Stepwise changes to a minibinder against an OmpR/PhoB-type domain

This site posed a mixed chemical problem. Its helices displayed arginines and lysines among tyrosines, leucine and methionine, so a binder had to accommodate positive charge and greasy surface side by side. The target was an OmpR/PhoB-type domain-containing protein from Chloroflexota, possibly just one domain of it, and the binder was a 92-residue minibinder.

Target sequence: MMNEKIAKSPLSLRRSKVFTTSDGEVVIDLKRYRVTVRGEIVRLTPMEFRLLSALVRRAGQVVPHKTLLTEVWGPEYVDKTHYLKLYIRYLRRKIEKDPSKPRYILTKWGVGYYFKP

Starting binder: MKRVRLEMVVIDDGDDDDDDYDGNAKTEELEFSDFDDLYEKAKEAVRKYYGIKEDDEIELEKADPDPMVVFVRYRKKGEEPRIVGIQLELLN

This is the structural model for those sequences.
């Protein structure tokens, strides 16, 4: 065995608010507001990052439209689904390899969105 | 003067499972002097690209707190209202 070298896997940051997708292609550092996609740093606006963070914190769980709107924009935006739809489009264009066939940021029709780990 | 690229898309035109908004995207580059000028030009771009007449309803909504995203609501006479989402990207 490699003694101390094997103790530090790329995913040893589990306690540091870093999320890596199961395919290893998307790395989200919630503490540093940094996203790396397929090895390249991707710049998100503050609102894009807030939305992504809301989904990633609940990876694997569908987050309802109103929950996302309230958390990201505030309770006065609970009925402004056009905000959410547009920003999901922006996130997909920056994170998905093919935004028309999303792999990570997915729709639950009539309910909300979720992040696939 | 600064330059910006506008990308306009109708966002209430499909259900949530329509993941290809790019099929309806319209793009224009323009120059602007300040945000008031930019927002007025963005509204006029929507009027031009979507055929909105002088007596049709049109209203710009800022997407607070992001000044580089705006929405334009419009209603042509006898039609259902529509919402256009606009991303503004500064060019150098």
């Amino acid at each position: 065995m490699m003694n101390e070298k094997i103790a530090k896997s790329p995913l040893s940051l589990r306690r540091s608010k870093v999320f890596t997708t199961s395919d290893g292609e998307v790395v989200i550092d919630l503490k540093r507001y940094r996203v790396t996609v397929r090895g390249e740093i991707v710049r998100l606006t503050p609102m894009e990052f807030r939305l992504l963070s809301a989904l990633v914190r609940r990876a694997g769980q569908v987050v309802p439209h109103k929950t996302l709107l309230t958390e990201v924009w505030g309770p006065e935006y609970v009925d402004k689904t056009h905000y959410l739809k547009l920003y999901i489009r922006y996130l997909r264009r920056k994170i998905e390899k093919d935004p028309s066939k999303p792999r990570y940021i997915l729709t639950k029709w009539g309910v909300g969105y979720y992040f696939k780990p | 003067m600064k330059r910006v690229r506008l990308e306009m898309v109708v966002i209430d035109d499909g259900d949530d499972d329509d993941d290809d908004y790019d099929g309806n995207a319209k793009t224009e580059e323009l120059e602007f002097s300040d945000f008031d000028d930019l927002y007025e030009k963005a509204k006029e771009a929507v009027r031009k690209y979507y055929g909105i007449k002088e007596d049709d309803e049109i209203e710009l909504e800022k997407a607070d707190p992001d000044p580089m995203v705006v929405f334009v609501r419009y209603r042509k006479k006898g039609e259902e209202p529509r919402i256009v989402g606009i991303q503004l990207e500064l060019l150098n």

The structures and binding effects below, however plausible, were all computed and never measured. Each step changed the best binder so far, called the baseline, and was compared with it.

The first step combined Asp16Glu, Asp19Ser and Val69Pro. The aspartates only grazed the target, while Val69, on a binder strand, rested against target Tyr87 and Tyr90. Predicted affinity decreased. Glu16 reached target Trp109, Ser19 found no partner, and Pro69 kept both tyrosines. The contacts did not explain the loss, though proline lacks a backbone NH and may have disturbed the strand.

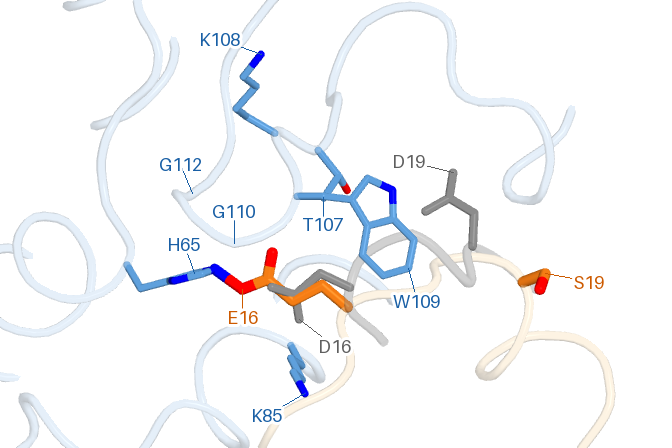
Asp16Glu and Asp19Ser, with old side chains gray, new ones orange, and target residues including Lys85, Thr107 and Trp109 blue. Dashes in these pictures mark polar contacts in a single prediction; a bond that most other predictions lack is treated as absent in the text.

Next came Asp22Glu in the binder's first helix and Ile86Tyr on a strand. Asp22 had brushed target Arg89, and Ile86 had brushed target Leu86 and Tyr90. This variant was predicted to be a weaker binder than the baseline. Glu22 formed salt bridges to target Arg89 and Arg93, while Tyr86 remained peripheral. The new ion pairs may have gained little over contact with water.

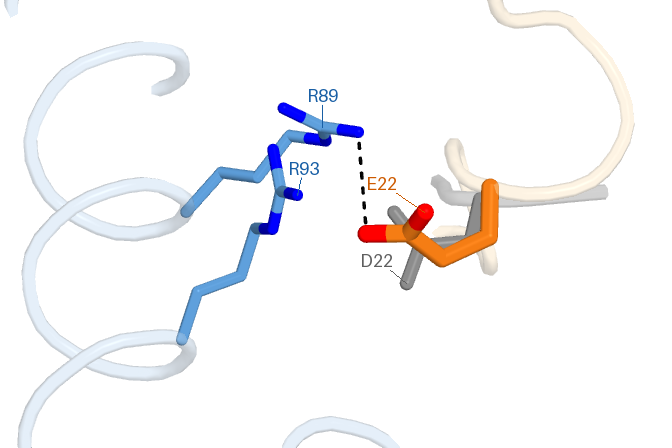
Asp22Glu with target Arg89 and Arg93.

Step three made Asp15Pro, Asp64Asn and Val70Ala. Asp15 lay loosely near target Trp109, Asp64 near target Trp73, Tyr77 and Tyr83, and Val70 had no partner. In the model, the variant looked neither better nor worse. Pro15 settled against Trp109, but Asn64 stayed as loose as the aspartate and Ala70 touched nothing, so these positions changed little.

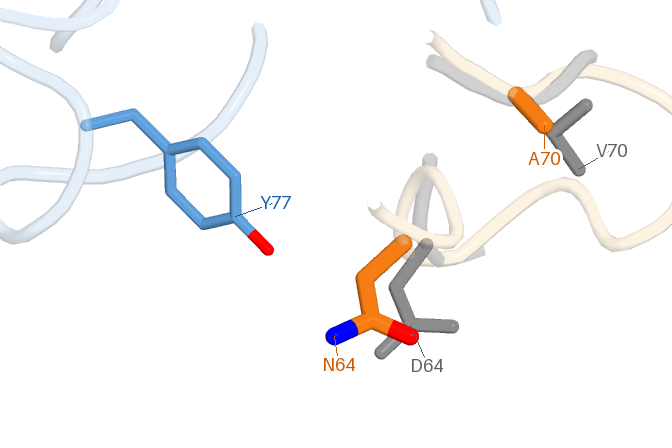
Asp64Asn and Val70Ala with target Tyr77.

Glu7Arg and Tyr21Trp followed. Glu7, on the first strand, had paired with target Arg89 and Arg93, and helical Tyr21 had leaned on that same Arg89. The changes left the predicted hold looser. Trp21 kept Arg89 and added target Pro99, but Arg7 lost the salt bridges and put positive charge beside Arg93. Repulsion was a likely cause, although the tryptophan could have contributed.

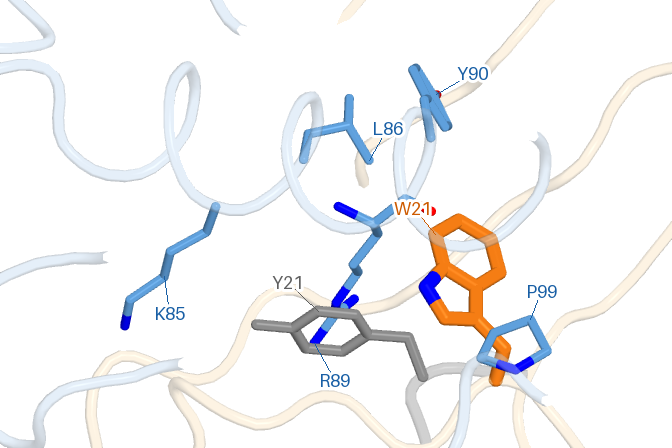
Tyr21Trp with target Lys85, Leu86, Arg89, Tyr90 and Pro99.

Step five changed three strand positions with Ala63Asp, Phe71Val and Gly85Ala. Ala63 had touched target Tyr83, Phe71 had covered target His82, Tyr83 and Leu86, and Gly85 had skimmed Leu86. Computed affinity fell. Asp63 paired with target Lys80 as binder Glu61 lost that partner, and Ala85 met Leu86 while Val71 no longer reached it. Alanine plus valine perhaps covered this patch less well than one ring.

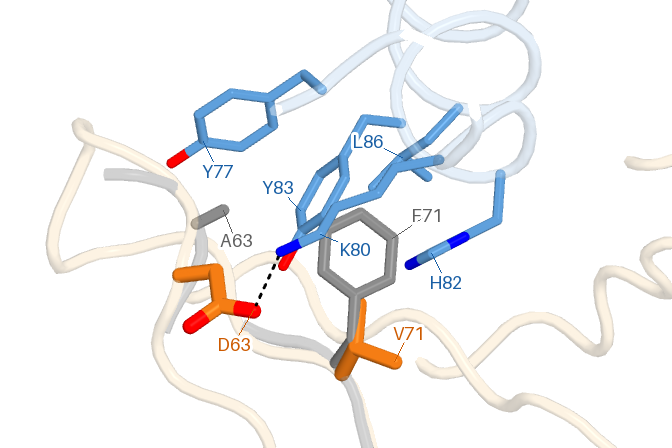
Phe71Val and Ala63Asp with target Tyr77, Lys80, His82, Tyr83 and Leu86.

Then came Asp19Phe and Pro67Glu. Asp19 had just brushed target Ser100, and Pro67, in a loop, had no lasting contact. As modelled, the variant was about as good a binder as the baseline. Phe19 found nothing, while Glu67 hydrogen-bonded to target Thr45, Tyr87 and the Met47 backbone. An exposed phenylalanine, or contacts lost at binder positions 62, 63 and 65, may have offset that.

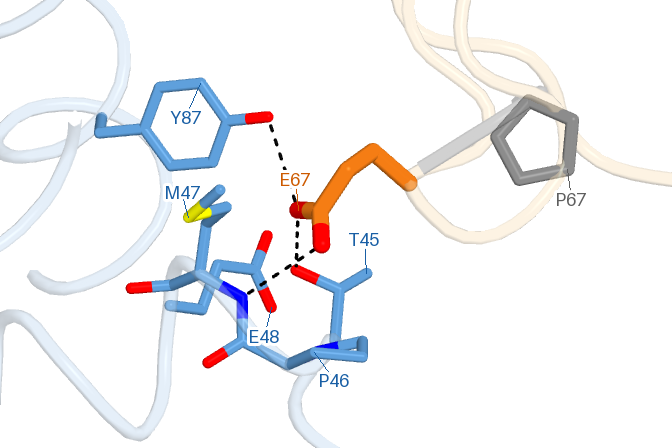
Pro67Glu with target Thr45, Met47 and Tyr87, the old binder overlaid on the new pose.

Step seven paired Pro67Glu with Gln87Arg, replacing the unengaged proline and a strand glutamine that lay against target Tyr90. The variant looked like a far better binder in the prediction and became the baseline. Glu67 made the same hydrogen bonds, plausibly because a carboxylate suits the free backbone NH groups at the start of a helix. Arg87 kept Tyr90 and gained a salt bridge to target Glu48, despite target Lys94 nearby. The contrast with step six pointed to the arginine, though dropping Phe19 also separated the two variants.

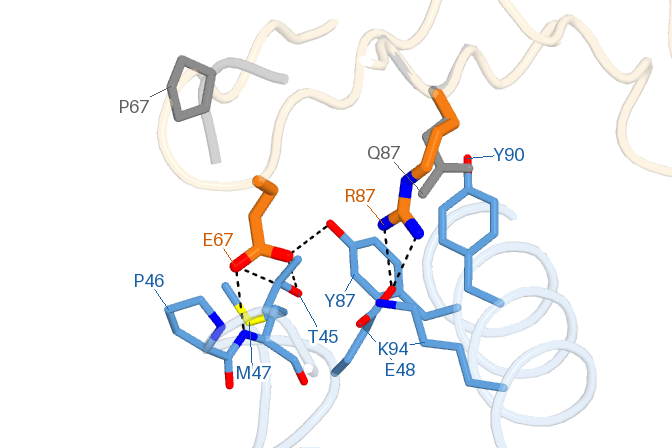
Pro67Glu and Gln87Arg with target Thr45, Met47, Glu48, Tyr87, Tyr90 and Lys94, the old binder overlaid on the new pose.

Asp15Glu and Tyr21Met came next, where Asp15 had grazed target Trp109 and Tyr21 had rested on target Arg89. The modelled hold tightened, and both changes were carried forward. Glu15 stayed peripheral, but Met21 spread across target Lys85, Leu86 and Arg89, and binder Asp16 gained hydrogen bonds to target His65 and the Gly110 backbone. Flexible methionine may have fitted the leucine and the basic residues' hydrocarbon stems better than a ring.

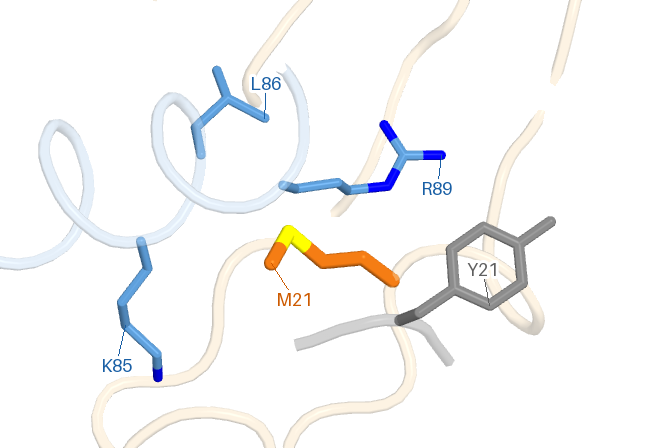
Tyr21Met with target Lys85, Leu86 and Arg89, the old binder overlaid on the new pose.

Step nine tried Glu67Gln and Phe71Ile, at the glutamate bonded to target Thr45, Met47 and Tyr87 and the ring over target His82, Tyr83 and Leu86. Predicted affinity dropped. Gln67 lost the hydrogen bond to Tyr87, and Ile71 retained only Tyr83. Either a neutral amide or a smaller hydrophobe could have been responsible.

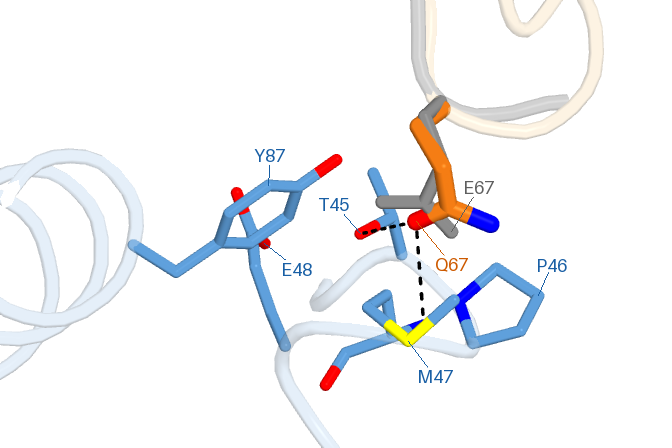
Glu67Gln with target Thr45, Met47, Glu48 and Tyr87.

Glu7Asp and Asp19Tyr altered the partner of target Arg89 and Arg93 and a helix residue with no steady contact. The variant was expected to bind about as well as the baseline, which stayed. The shorter Asp7 reached only Arg89, while Tyr19 lay against target Arg92, Pro102 and Thr107 and hydrogen-bonded to the threonine. Gain and loss may have cancelled.

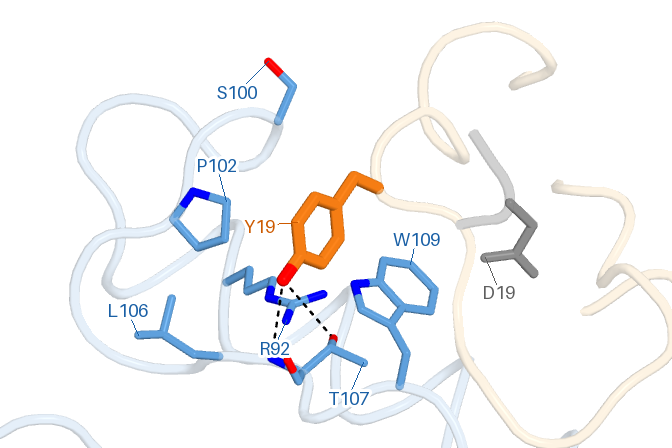
Asp19Tyr with target Arg92, Pro102 and Thr107, the old binder overlaid on the new pose.

Step eleven made Val9Gln and Glu15Tyr. Strand residue Val9 now only skimmed target Leu86 and Arg89, and Glu15 skimmed target Lys85 and Trp109. This looked like a far worse binder in the model. Neither new side chain engaged firmly, and binder Asp16 lost its hydrogen bonds to target His65 and Gly110. The loop may have shifted, but the contacts hardly explained so large a drop.

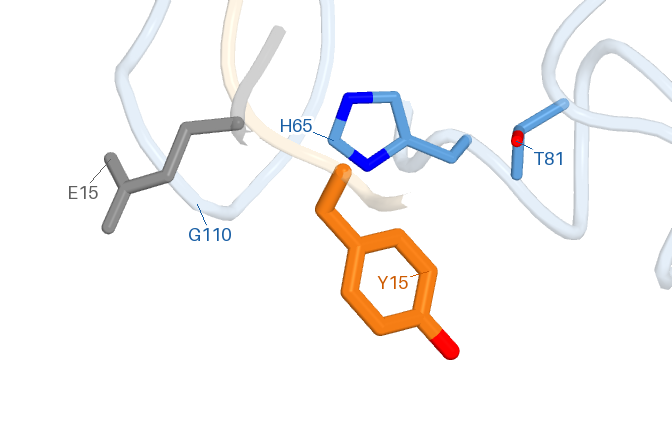
Glu15Tyr with target His65, Thr81 and Gly110, the old binder overlaid on the new pose.

Val9Asp and Ile83Gln changed that same valine and a strand isoleucine resting on target His82. The predicted hold stayed as it was. Gln83 kept His82, and Asp9 paired with target Arg89 and Arg93, while binder Glu7 lost Arg89. The acids seemed to share partners, which would have limited any gain.

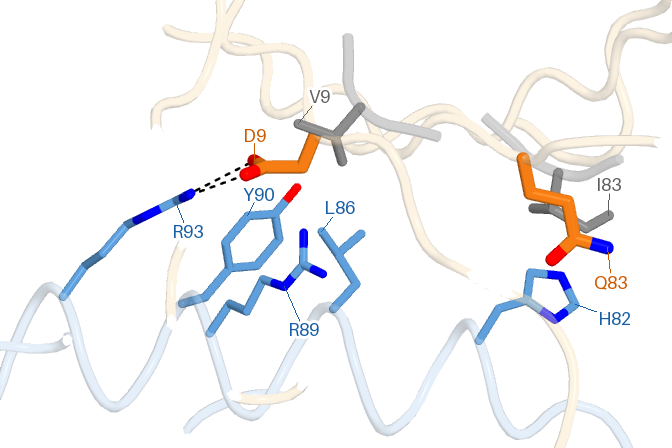
Val9Asp and Ile83Gln with target His82, Leu86, Arg89 and Arg93.

Step thirteen combined Ile11Val, Glu80Lys and Glu89Thr. Of these, only loop residue Ile11 had touched the target, at His82, Lys85 and Leu86. Computed affinity held, and the baseline was unchanged. Val11 kept the same partners and the other positions stayed out of contact, suggesting that a smaller branched side chain sufficed.

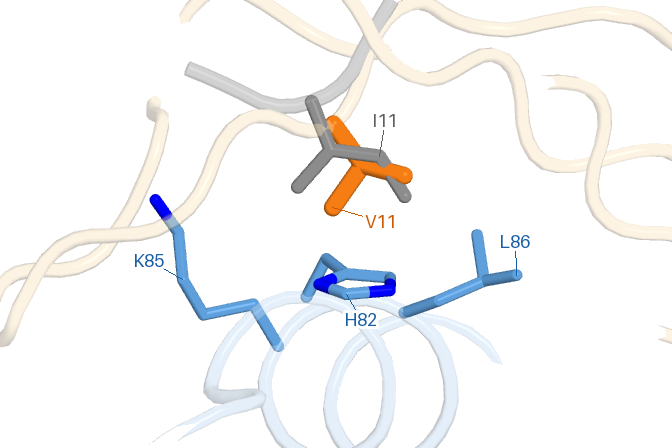
Ile11Val with target His82, Lys85 and Leu86.

Gly14Ala, Glu15Gln and Met21Arg followed. The Gly14 backbone had hydrogen-bonded to target Lys85, Glu15 had been peripheral, and Met21 had covered target Lys85, Leu86 and Arg89. The variant was expected to be the weaker binder. Ala14 lost the hydrogen bond, Gln15 stayed marginal, and Arg21 made no stable contact. Arginine likely suited this basic patch poorly, though the loop changes could also have mattered.

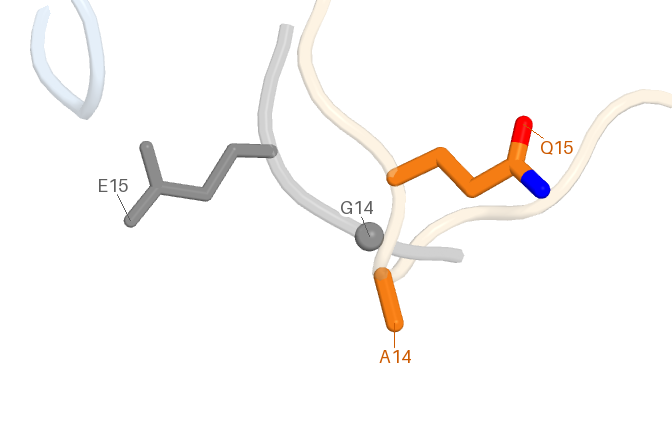
Glu15Gln and Gly14Ala, the old binder overlaid on the new pose, with no target residue near enough to draw.

Step fifteen made Ile83Thr and Arg87Val. Ile83 had touched target His82, and Arg87 had bridged to target Glu48 while lying on Tyr90. The prediction made this look like a worse binder. Thr83 kept His82 and Val87 met target Leu86 and Tyr90, but the salt bridge was gone, as were binder Asp16's hydrogen bonds. Nonpolar contact apparently did not replace the ion pair.

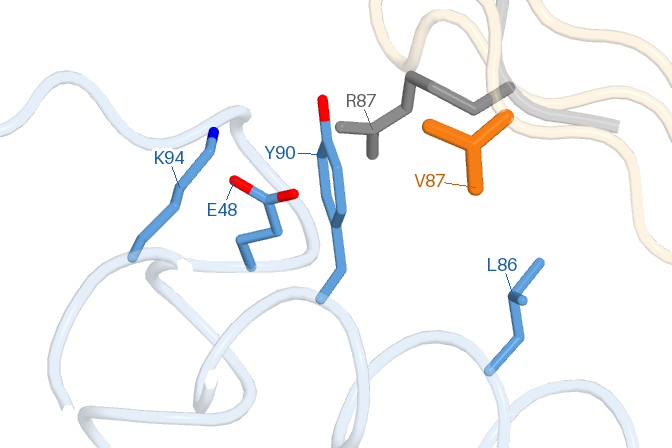
Arg87Val with target Glu48, Leu86, Tyr90 and Lys94.

Next were Ile11Val, Gly23Lys and Asp64Phe. Ile11 lay against target His82, Lys85 and Leu86, while helical Gly23 and strand residue Asp64 had no steady partners. The modelled hold became tighter, and this variant became the baseline. Val11 kept His82 and Leu86, Lys23 touched nothing, and Phe64 nestled against target Met47, Trp73 and Tyr83. Covering that greasy patch was the likeliest benefit, although the phenylalanine was never tested alone.

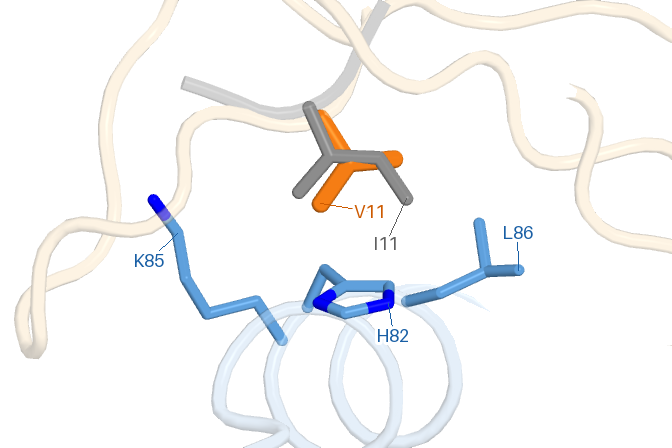
Ile11Val with target His82, Lys85 and Leu86.

Step seventeen tried Val9Gln and Gly85Leu, both at strand residues that had lightly touched target Leu86. Predicted affinity fell sharply. Leu85 pressed against target Leu86 and Tyr90, but Gln9 had no partner and binder Glu7 lost its salt bridges. Added bulk may have displaced the sheet, yet Val9Gln had now appeared in two large losses, so it was equally suspect.

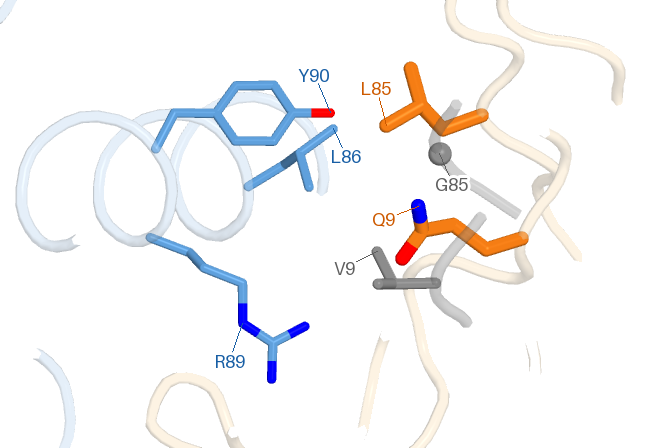
Gly85Leu and Val9Gln with target Leu86, Arg89 and Tyr90.

Glu61Phe, Phe71Tyr and Ile86Val were all strand changes. Glu61 had hydrogen-bonded to target His82, Phe71 had covered target His82, Tyr83 and Leu86, and Ile86 had grazed target Tyr90. The variant was predicted to bind more weakly than the baseline. Tyr71 and Val86 kept their predecessors' contacts, while Phe61 gave up the hydrogen bond for only glancing contact. That loss, or a poorly accommodated hydroxyl at position 71, could have explained it.

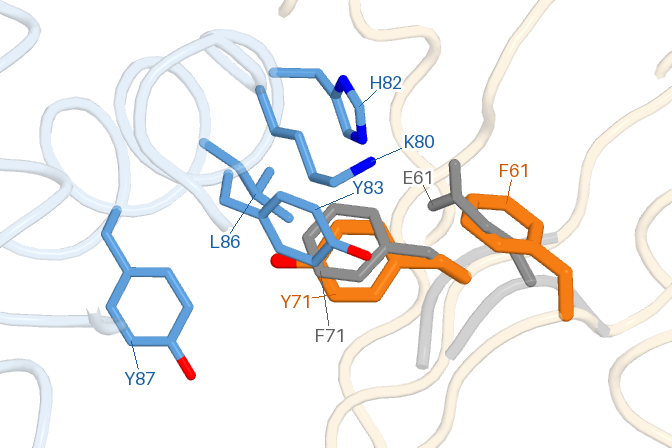
Phe71Tyr and Glu61Phe with target Lys80, His82, Tyr83 and Leu86.

Step nineteen made Asp12Leu, Glu61Ser and Glu67Leu. The Asp12 backbone had bonded to target Lys85, Glu61 to target His82, and Glu67 to target Thr45, Met47 and Tyr87. The variant looked like a far worse binder in the model. All those hydrogen bonds vanished, and binder Phe64 lost target Met47. Removing several polar anchors and their negative charge together probably caused the drop.

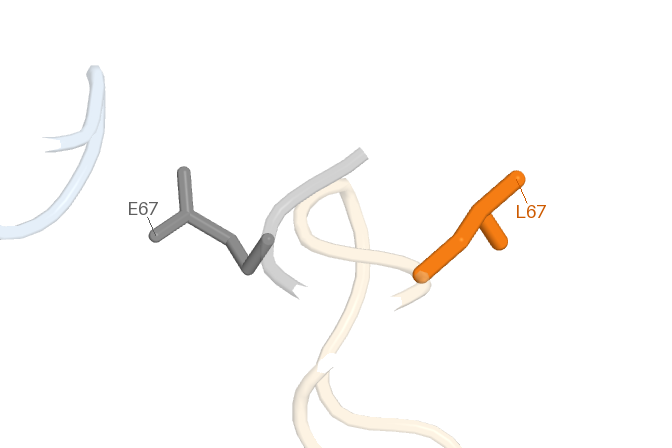
Glu67Leu, the old binder overlaid on the new pose, with no target residue near enough to draw.

The best design overall came from step sixteen and was predicted to bind far better than the start. It carried Ile11Val, Asp15Glu, Tyr21Met, Gly23Lys, Asp64Phe, Pro67Glu and Gln87Arg.

Final binder: MKRVRLEMVVVDDGEDDDDDMDKNAKTEELEFSDFDDLYEKAKEAVRKYYGIKEDDEIELEKAFPDEMVVFVRYRKKGEEPRIVGIRLELLN

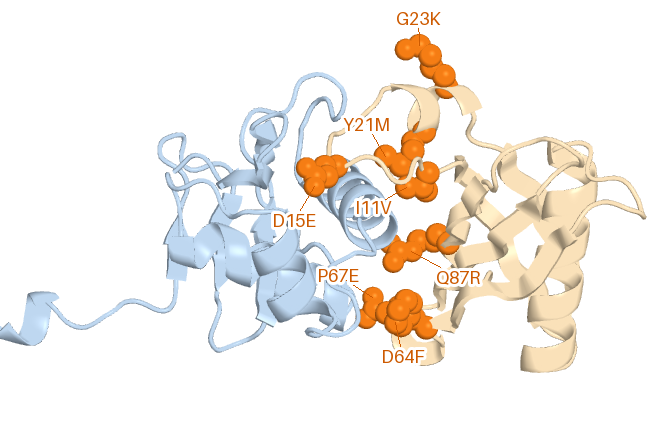
The final complex, with the target pale blue, the binder pale orange, and side chains that differ from the start as orange spheres.

Taken together, the predictions favored a hydrophobic center with well-matched polar groups around it. The center used binder Phe71 over target His82, Tyr83 and Leu86, Phe64 against target Met47, Trp73 and Tyr83, Met21 across target Lys85, Leu86 and Arg89, and valine or isoleucine at binder position 11. Around it, they favored binder Glu67 at target Thr45, Met47 and Tyr87, binder Arg87 between target Glu48 and Tyr90, binder Glu61 at target His82, and an acid at position 7 facing target Arg89. The binder's acidic loop complemented target Lys85 and Arg92.

Since changes came in groups, the warnings were less certain individually. The predictions disfavored variants with arginine at binder position 7 or 21, glutamine at 9, side chains added to Gly85, or replacements for Phe71, Glu61, Glu67 or Arg87. Extra contacts often brought no predicted gain, especially when they cost existing ones.